# Recognition around an acyltransferase tryptophan

A tryptophan on a β-strand, with nonpolar side chains and polar loops nearby, marks this site on an acyltransferase from the Enterobacter cloacae complex. The binder is a nanobody that meets it through the CDR2 and CDR3 loops. All structures and effects on binding here are computed, not measured.

Target sequence: MLIKAFHKFGQILNTTIYKVLFKRLYVNPIKSHFFGVLTIEKEGEVVIEDLFRARRGMCINCKGGKIKIGKSVFFNNNVSINCQQSVSIGDNVLIGESVKIYDHDHDYRKGNIEKRDSFICSPVNIGHNVWIGSNVLILRGVTIGDNCIISAGSIVTKSIPSNNILIQKHISEYKEIKIL

Starting nanobody: DVQLVESGGGSVQAGGSLRLSCAASGKTSDIFLVGWFRQAPGKEREGVAAGYVGFGNTYYADSVKGRFTVSLDNAENTVYLQMNSLKPEDTALYYCAATADEDALPFFAESYDYWGQGTQVTVSS

Here is the predicted structure of the unmutated complex.
Amino acid sequence: MLIKAFHKFGQILNTTIYKVLFKRLYVNPIKSHFFGVLTIEKEGEVVIEDLFRARRGMCINCKGGKIKIGKSVFFNNNVSINCQQSVSIGDNVLIGESVKIYDHDHDYRKGNIEKRDSFICSPVNIGHNVWIGSNVLILRGVTIGDNCIISAGSIVTKSIPSNNILIQKHISEYKEIKIL
Amino acid sequence: DVQLVESGGGSVQAGGSLRLSCAASGKTSDIFLVGWFRQAPGKEREGVAAGYVGFGNTYYADSVKGRFTVSLDNAENTVYLQMNSLKPEDTALYYCAATADEDALPFFAESYDYWGQGTQVTVSS
């Protein structure tokens, strides 16, 4: 009751502070608010539509490019978005605890030792009405279609057509350690 | 410590409508996902519809998409399944199910901790 009102007010204040700090952050803090960390570097842009909520540990890093978050999106604990080109999330998306989204990789072919900022970027697109389970890793160039469910623990390297459930099964191999 | 009671089943002619209710009681504050399952004679139980409490997300099996609607009334602790344009193939025992597991998969019965006793739906041609 009082604790919930105080917590909501704190989130609105935090979101408003970020809106003042970053001119290319587009959000209505009354309708969409959060705690956590948000950064916008270079010519980056972040758009957050209405009814966005996040639990603790949210981290949005926009190091160039554009992040767009649709209406009624929920981030569970410790969700991060790491964007250099484009990450889009549609409406009615639930993102589970400790999900990580990357639209880029290091460019290993360009000698990353001498040039640590060399990246290969490919847009990540998440459709509408998507459920993403805990500890899912979404990698560059992935498109998740509308009405998809991504089971917890998935490593998403390939696009998923609309109206599908991704269930990744893991195979374990055991080898005895030989002691001389 | 969560009890689910379905009601609203019955007999209807093809093309008709029914609304199923699932009243929840007990320790319901942690319930995260509610779902409807059905089992036709001689068939395995299948997921029909599901909804996440407090988030508005709903999911439907292809066989019922566009005809069935799940809704939640948190004030009444009740889940509804509105079934329109009913077909004889919809004849089954319908179960309400719920879980507090935030990683539960909507159409997988193993993900659900609490189950109702079921309500019969019969659609005649």
């Amino acid at each position: 009751m009082l604790i919930k009102a105080f917590h909501k007010f704190g989130q609105i204040l935090n979101t408003t502070i970020y809106k003042v700090l970053f001119k290319r952050l587009y959000v209505n803090p009354i309708k969409s608010h959060f705690f956590g960390v948000l950064t916008i570097e270079k010519e980056g842009e972040v758009v957050i539509e209405d009814l966005f909520r996040a639990r603790r540990g949210m981290c949005i890093n926009c190091k160039g490019g554009k992040i767009k978050i649709g209406k009624s999106v929920f981030f569970n604990n410790n969700v991060s978005i790491n964007c250099q080109q484009s990450v889009s999330i549609g409406d009615n998306v639930l993102i589970g605890e400790s999900v990580k989204i990357y639209d880029h990789d290091h460019d290993y072919r360009k000698g990353n030792i001498e040039k640590r900022d060399s990246f290969i970027c490919s847009p990540v697109n998440i459709g509408h009405n998507v459920w993403i389970g805990s500890n899912v890793l979404i990698l560059r160039g992935v498109t998740i279609g509308d009405n998809c469910i991504i089971s917890a623990g998935s490593i998403v390297t390939k696009s998923i057509p609309s109206n599908n459930i991704l269930i990744q099964k893991h195979i374990s191999e055991y080898k005895e350690i030989k002691i001389l | 410590d969560v009890q689910l009671v379905e009601s609203g089943g019955g007999s209807v002619q093809a093309g008709g409508s029914l609304r199923l209710s699932c009243a929840a009681s007990g320790k319901t504050s942690d319930i995260f996902l509610v779902g409807w399952f059905r089992q036709a004679p001689g068939k395995e139980r299948e997921g029909v519809a599901a909804g996440y409490v407090g988030f508005g997300n709903t999911y439907y099996a292809d066989s019922v998409k566009g005809r069935f609607t799940v809704s939640l009334d948190n004030a009444e602790n009740t889940v509804y399944l509105q079934m329109n344009s009913l077909k004889p193939e919809d004849t089954a025992l319908y179960y309400c199910a719920a879980t507090a597991d935030e990683d539960a998969l909507p159409f997988f019965a193993e993900s659900y901790d609490y189950w109702g006793q079921g309500t019969q739906v019969t659609v005649s041609s």

Numbering runs sequentially along each chain, without an antibody scheme. Each trial makes substitutions in the parent sequence, the best nanobody so far.

## CDR3 and the polar loops

Trial 1 changes Glu102 to Gln and Asp103 to Ala in CDR3. Glu102 forms a salt bridge with target Arg55 and hydrogen-bonds to Asn76; Asp103 hydrogen-bonds to target Ser134 and rests against Ala152. Compared with the parent sequence, the variant ranks far lower for predicted binding. No reliable pose emerges, perhaps because Ala cannot supply the side-chain hydrogen bonds, though either substitution could contribute.

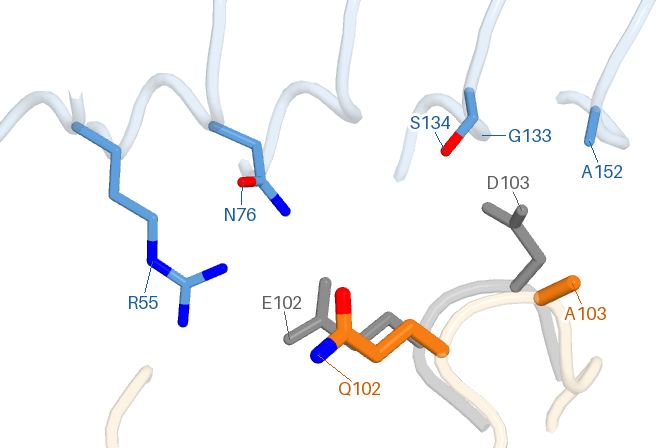
Glu102 to Gln and Asp103 to Ala overlaid on the parent pose, with old side chains gray, new ones orange, and target residues including Arg55 and Ser134 blue. Dashes in these pictures mark polar contacts in a single prediction; a bond that most other predictions lack is treated as absent in the text.

Trial 2 changes Glu102, the partner of target Arg55, to Ile, and Leu105, which touches target Ser151, to Val. The variant is predicted to lose much of its affinity. Its placement is uncertain; branching close to the backbone at both positions may strain CDR3.

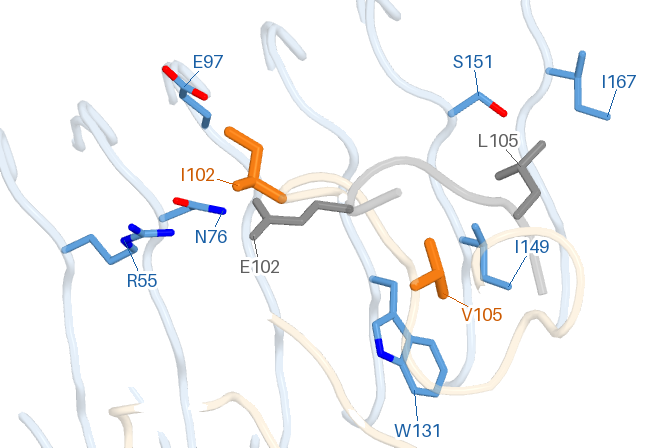
Glu102 to Ile and Leu105 to Val, near target Arg55 and Ser151.

## CDR2 and the nonpolar strands

Trial 3 changes Leu33 to Val in CDR1 and Tyr52 to Phe in CDR2. Leu33 has no lasting contact, while Tyr52 lies against target Leu94 and Trp131. With both substitutions present, the binder's hold is expected to tighten, and the variant becomes the parent sequence. Phe52 keeps the same partners and Val33 gains none, so contacts do not explain the gain. Shedding a hydroxyl may suit this nonpolar surface.

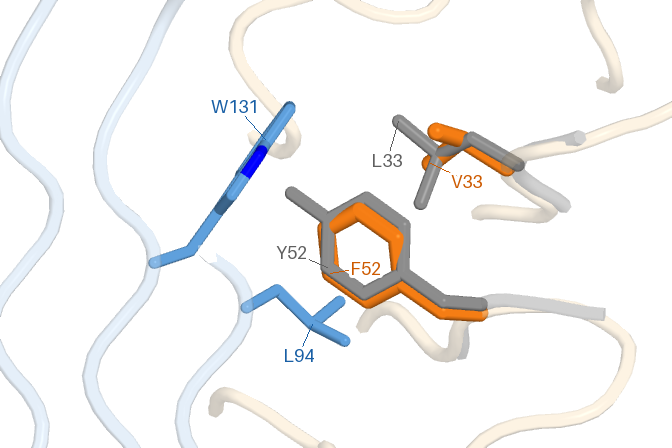
Tyr52 to Phe and Leu33 to Val, with target Leu94 and Trp131.

Trial 4 changes Phe55 to Leu in CDR2 and Pro106 to Phe in CDR3. Phe55 covers target Phe74 and Leu94, and Pro106 meets target Trp131 and Ile149. The predicted effect is much weaker binding. No dependable complex is modelled; losing either the aromatic face or proline's rigidity could be responsible.

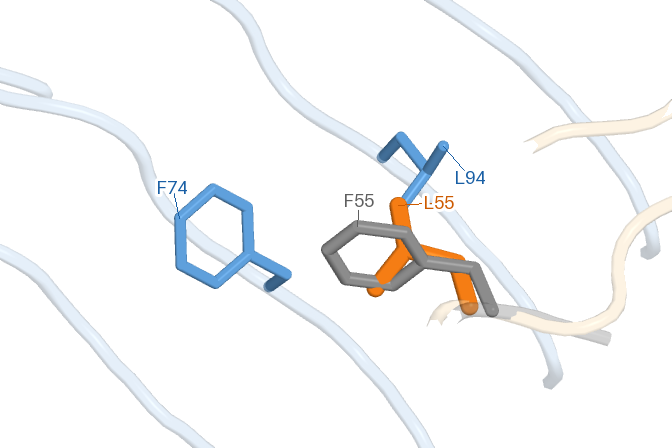
Phe55 to Leu, overlaid on the parent pose beside target Phe74 and Leu94.

Trial 5 changes Phe55, on target Phe74 and Leu94, to Tyr, and Asp103, bonded to target Ser134, to Asn. Swapping these in is predicted to leave a weaker binder. Both new residues keep the old contacts, although binder Tyr59 loses touch with target Asn147. The cost may lie in a hydroxyl beside nonpolar groups, or in weaker hydrogen bonds from a neutral amide.

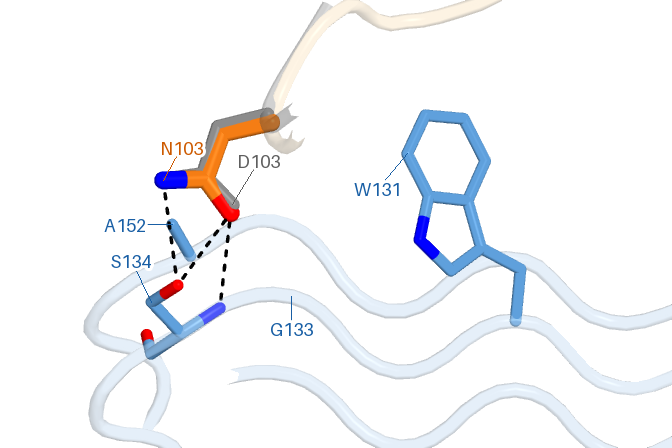
Asp103 to Asn, with target Ser134 and Ala152.

## The middle of CDR3

Trial 6 changes Val33, which lacks a steady partner, to Thr, and Glu102, paired with target Arg55, to Asn. The computed verdict for binding is severe impairment. Without a trustworthy pose, the cause remains unexplained.

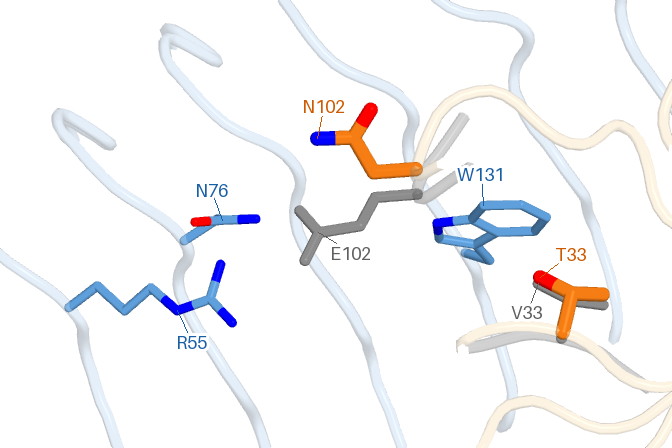
Glu102 to Asn and Val33 to Thr, overlaid on the parent pose with target Arg55, Asn76 and Trp131.

Trial 7 changes Asp103, bonded to target Ser134, to Lys, and Ala104, which grazes target Trp131, to Ile. Against the parent sequence, predicted binding ranks far lower. The geometry is unresolved, but Lys cannot accept hydrogen bonds as Asp does, and Ile may crowd the tryptophan.

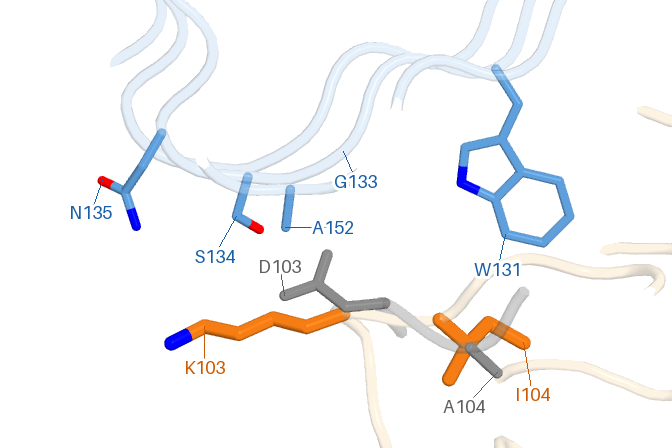
Asp103 to Lys and Ala104 to Ile, near target Trp131 and Ser134.

## CDR2 and the target's asparagines

Trial 8 changes Asn57 to Phe and Glu102 to Asp. Asn57, in CDR2, hydrogen-bonds to target Asn129 and the Asn92 backbone, while Glu102 reaches target Arg55. The variant is expected to lose affinity sharply. No clear arrangement emerges. Phe cannot reproduce the amide's bonds, a plausible cause, though the shorter acid may also matter.

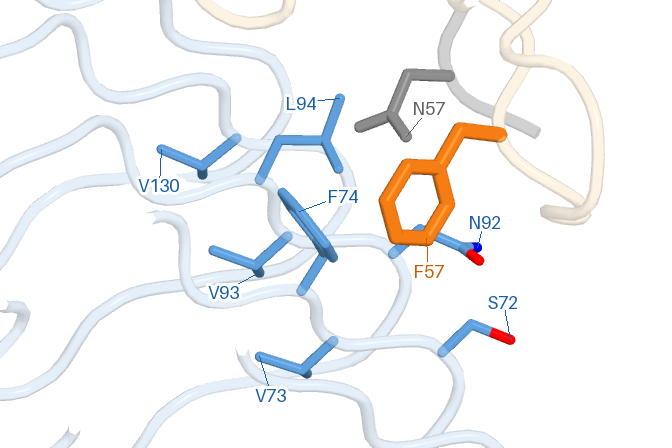
Asn57 to Phe, among target Phe74, Asn92 and Leu94.

Trial 9 changes Tyr59 to Leu and Asp103, the partner of target Ser134, to Asn. Tyr59, in CDR2, hydrogen-bonds to the target backbone at Asn129 and Trp131 and leans on Asn147 and Ile149. With this pair, the modelled hold loosens greatly, and no pose is secure. Asn103 accompanies a milder loss in trial 5, so suspicion falls on removing the tyrosine.

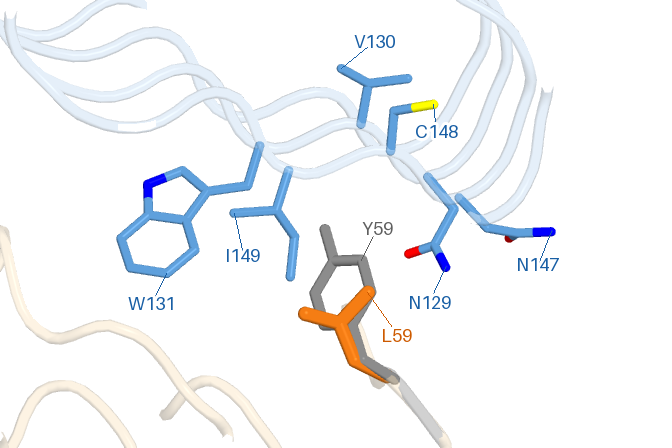
Tyr59 to Leu, overlaid on the parent pose near target Asn129, Asn147 and Ile149.

Trial 10 changes Phe52, against target Leu94 and Trp131, to Ile, and Tyr59, against target Asn129 and Ile149, to Val. Binding is predicted to become much weaker. The complex is poorly defined; Val probably lacks the tyrosine's reach, although Ile52 cannot be cleared.

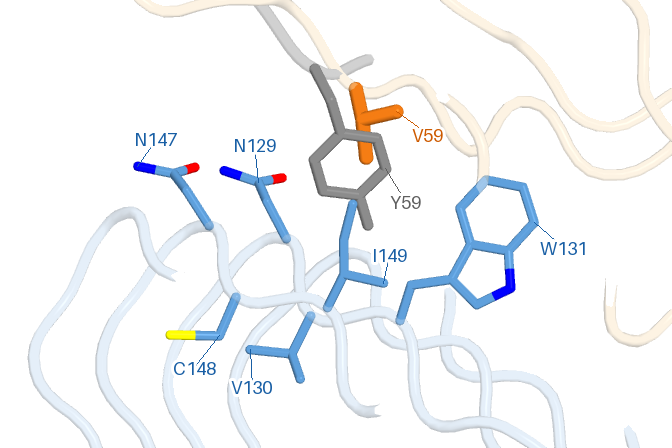
Tyr59 to Val, with target Asn129, Trp131 and Ile149.

## Around the tryptophan

Trial 11 changes Phe52 to Val and Leu105 to Ile. Phe52 touches target Leu94 and Trp131, and Leu105 touches target Ser151 and Ile167. These substitutions are predicted to make a stronger binder, and both are carried forward. Val52 keeps the same partners, Ile105 lies on target Ile165 and Ile167, and binder Phe32, Val33 and Tyr59 now close against target Trp131. A smaller residue 52 may let its neighbours approach, while Ile105 may better fit the aliphatic patch.

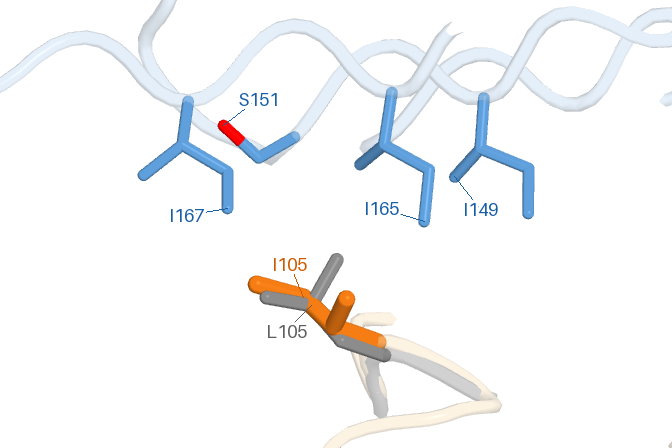
Leu105 to Ile, beside target Ser151, Ile165 and Ile167.

Trial 12 changes Phe55, over target Phe74 and Leu94, to Gly, and Asp103, at target Ser134, to Gln. The computed verdict is a large impairment, with no convincing pose. Gly offers no side chain to bury, and Gln may be too long for the serine loop.

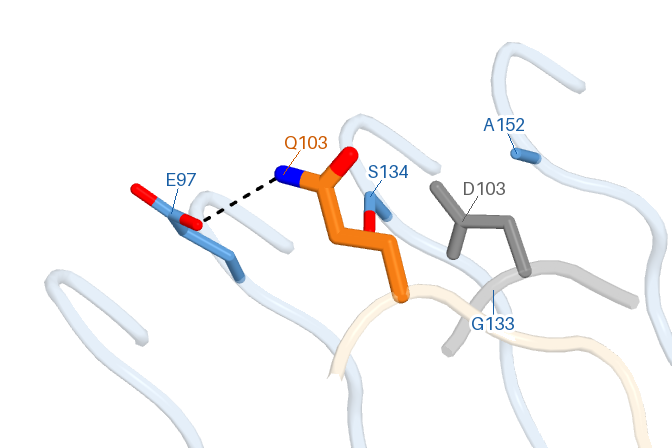
Asp103 to Gln, with target Ser134 and Ala152.

Trial 13 changes Asn57, bonded to target Asn92 and Asn129, to Tyr, and Tyr59, resting on target Asn129, Trp131 and Ile149, to Asp. The variant ranks far below the parent sequence for predicted binding. Its contacts are uncertain, but a ring may overfill the amide's place, and a carboxylate probably suits the nonpolar surface poorly.

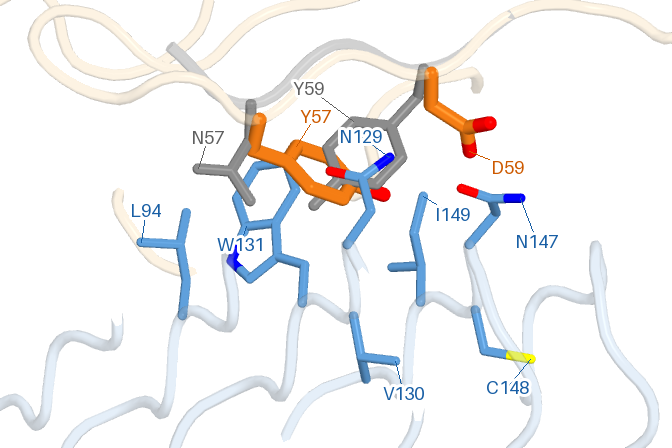
Asn57 to Tyr and Tyr59 to Asp, overlaid on the parent pose near target Asn129 and Trp131.

## The arginine and the isoleucine patch

Trial 14 returns Val52, on target Leu94 and Trp131, to Phe, and changes Glu102, bonded to target Arg55 and Asn76, to Met. A large loss of affinity is predicted. Phe52 retains the valine's partners, while Met102 gives up the salt bridge and only brushes target Asn76 and Trp131. The restored ring may hinder close packing around the tryptophan, particularly alongside Met.

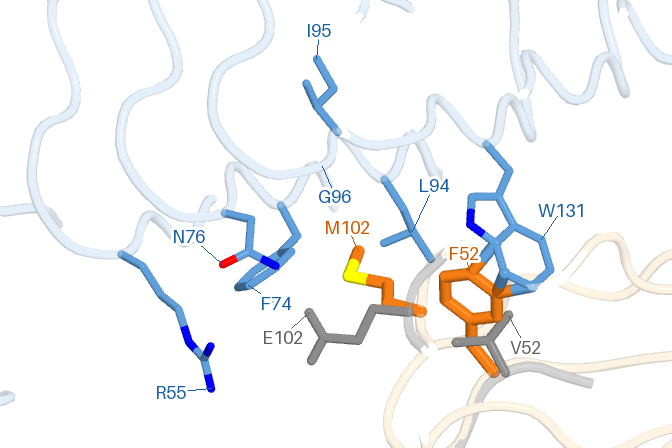
Glu102 to Met and Val52 to Phe, with target Arg55, Asn76, Leu94 and Trp131.

Trial 15 changes Glu102, paired with target Arg55, to Met, and Phe108, a CDR3 residue lying on target Ile167, to Arg. With both present, the hold is predicted to tighten, and this becomes the parent sequence. The Met102 backbone hydrogen-bonds to target Trp131, while Arg108 scarcely reaches Ile167. The salt bridge thus appears dispensable here. The new bond may compensate, but neither substitution can be credited alone.

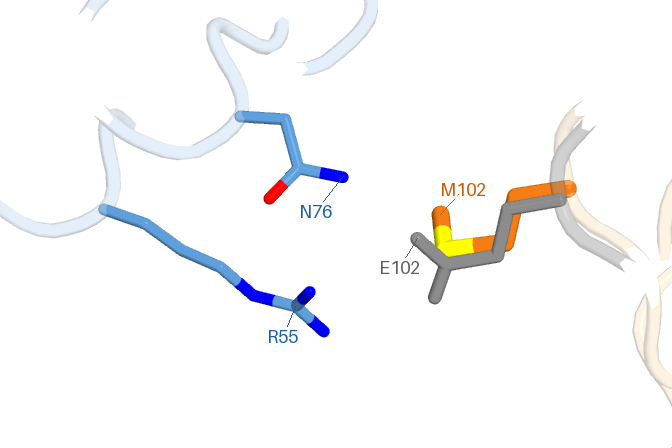
Glu102 to Met, beside target Arg55 and Asn76.

Trial 16 changes Tyr59 and Arg108 each to Ile. Tyr59 bonds to the target's Asn129 backbone and contacts Trp131, Asn147 and Ile149; Arg108 skims target Ile167. The expected effect is much weaker binding. No pose is reliable, as in the other Tyr59 replacements, suggesting that its ring and hydroxyl matter.

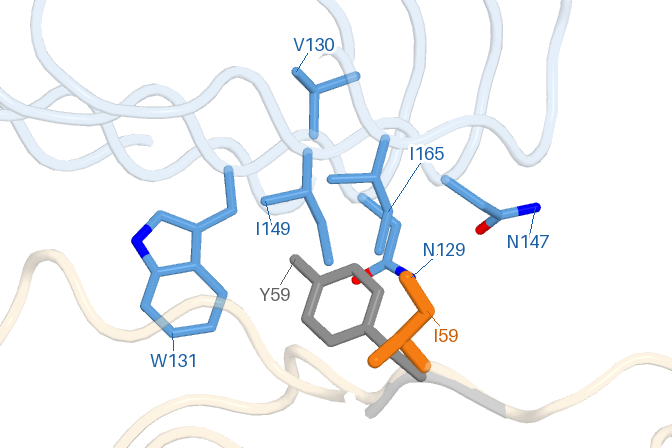
Tyr59 to Ile, overlaid on the parent pose with target Asn129, Trp131 and Ile149.

## Beside the target's leucine

Trial 17 changes Asn57 to Met and Thr99 to Ser. Asn57 bonds to target Asn92 and Asn129 and touches Leu94; Thr99, in CDR3, has no regular partner. The predicted verdict is heavy impairment. Ser99 also makes no steady contact, while Met57 settles on target Leu94, Val130 and Trp131. Binder Phe32 gains contact with Leu94 as binder Val52 loses it. Nonpolar contact apparently fails to repay the lost hydrogen bonds.

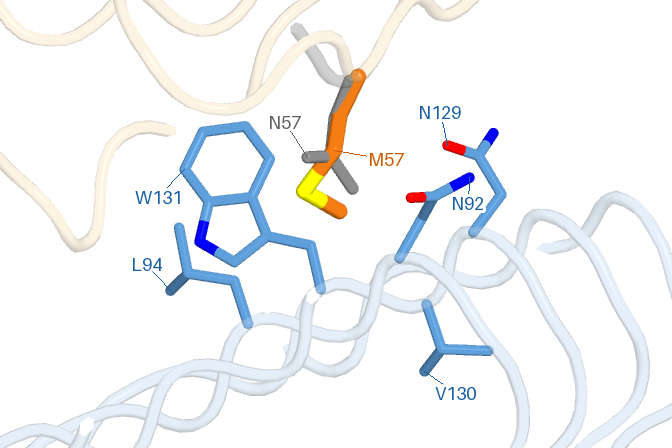
Asn57 to Met, among target Asn92, Leu94, Asn129 and Trp131.

## The whole interface

The best design comes from trial 15 and is predicted to bind far better than the start, with a confidently modelled interface. It carries Leu33 to Val, Tyr52 to Val, Glu102 to Met, Leu105 to Ile and Phe108 to Arg.

Final nanobody: DVQLVESGGGSVQAGGSLRLSCAASGKTSDIFVVGWFRQAPGKEREGVAAGVVGFGNTYYADSVKGRFTVSLDNAENTVYLQMNSLKPEDTALYYCAATADMDAIPFRAESYDYWGQGTQVTVSS

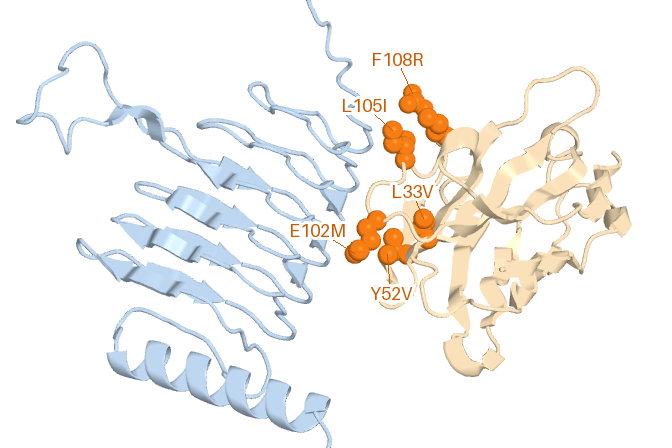
The final complex, with the target pale blue, the binder pale orange, and side chains differing from the start as orange spheres.

The predictions favor enclosing target Trp131 with nonpolar and aromatic side chains: binder Phe32, Val33, a compact Val52, Tyr59 and Pro106. They also favor binder Phe55 over target Phe74 and Leu94, and an aliphatic residue such as Ile105 against target Ile165 and Ile167. The preferred polar anchors are binder Asn57 at target Asn92 and Asn129, binder Tyr59 at the Asn129 backbone, and binder Asp103 at target Ser134. Binder position 102 need not be acidic, since Met serves alongside Val52 and Arg108.

The predictions disfavor bulky replacements for the binder's Asn57, loss of its Tyr59 ring, substitution of its Phe55 or Asp103, and Phe52 combined with Met102. Because every trial pairs substitutions, these preferences for single positions remain inferences.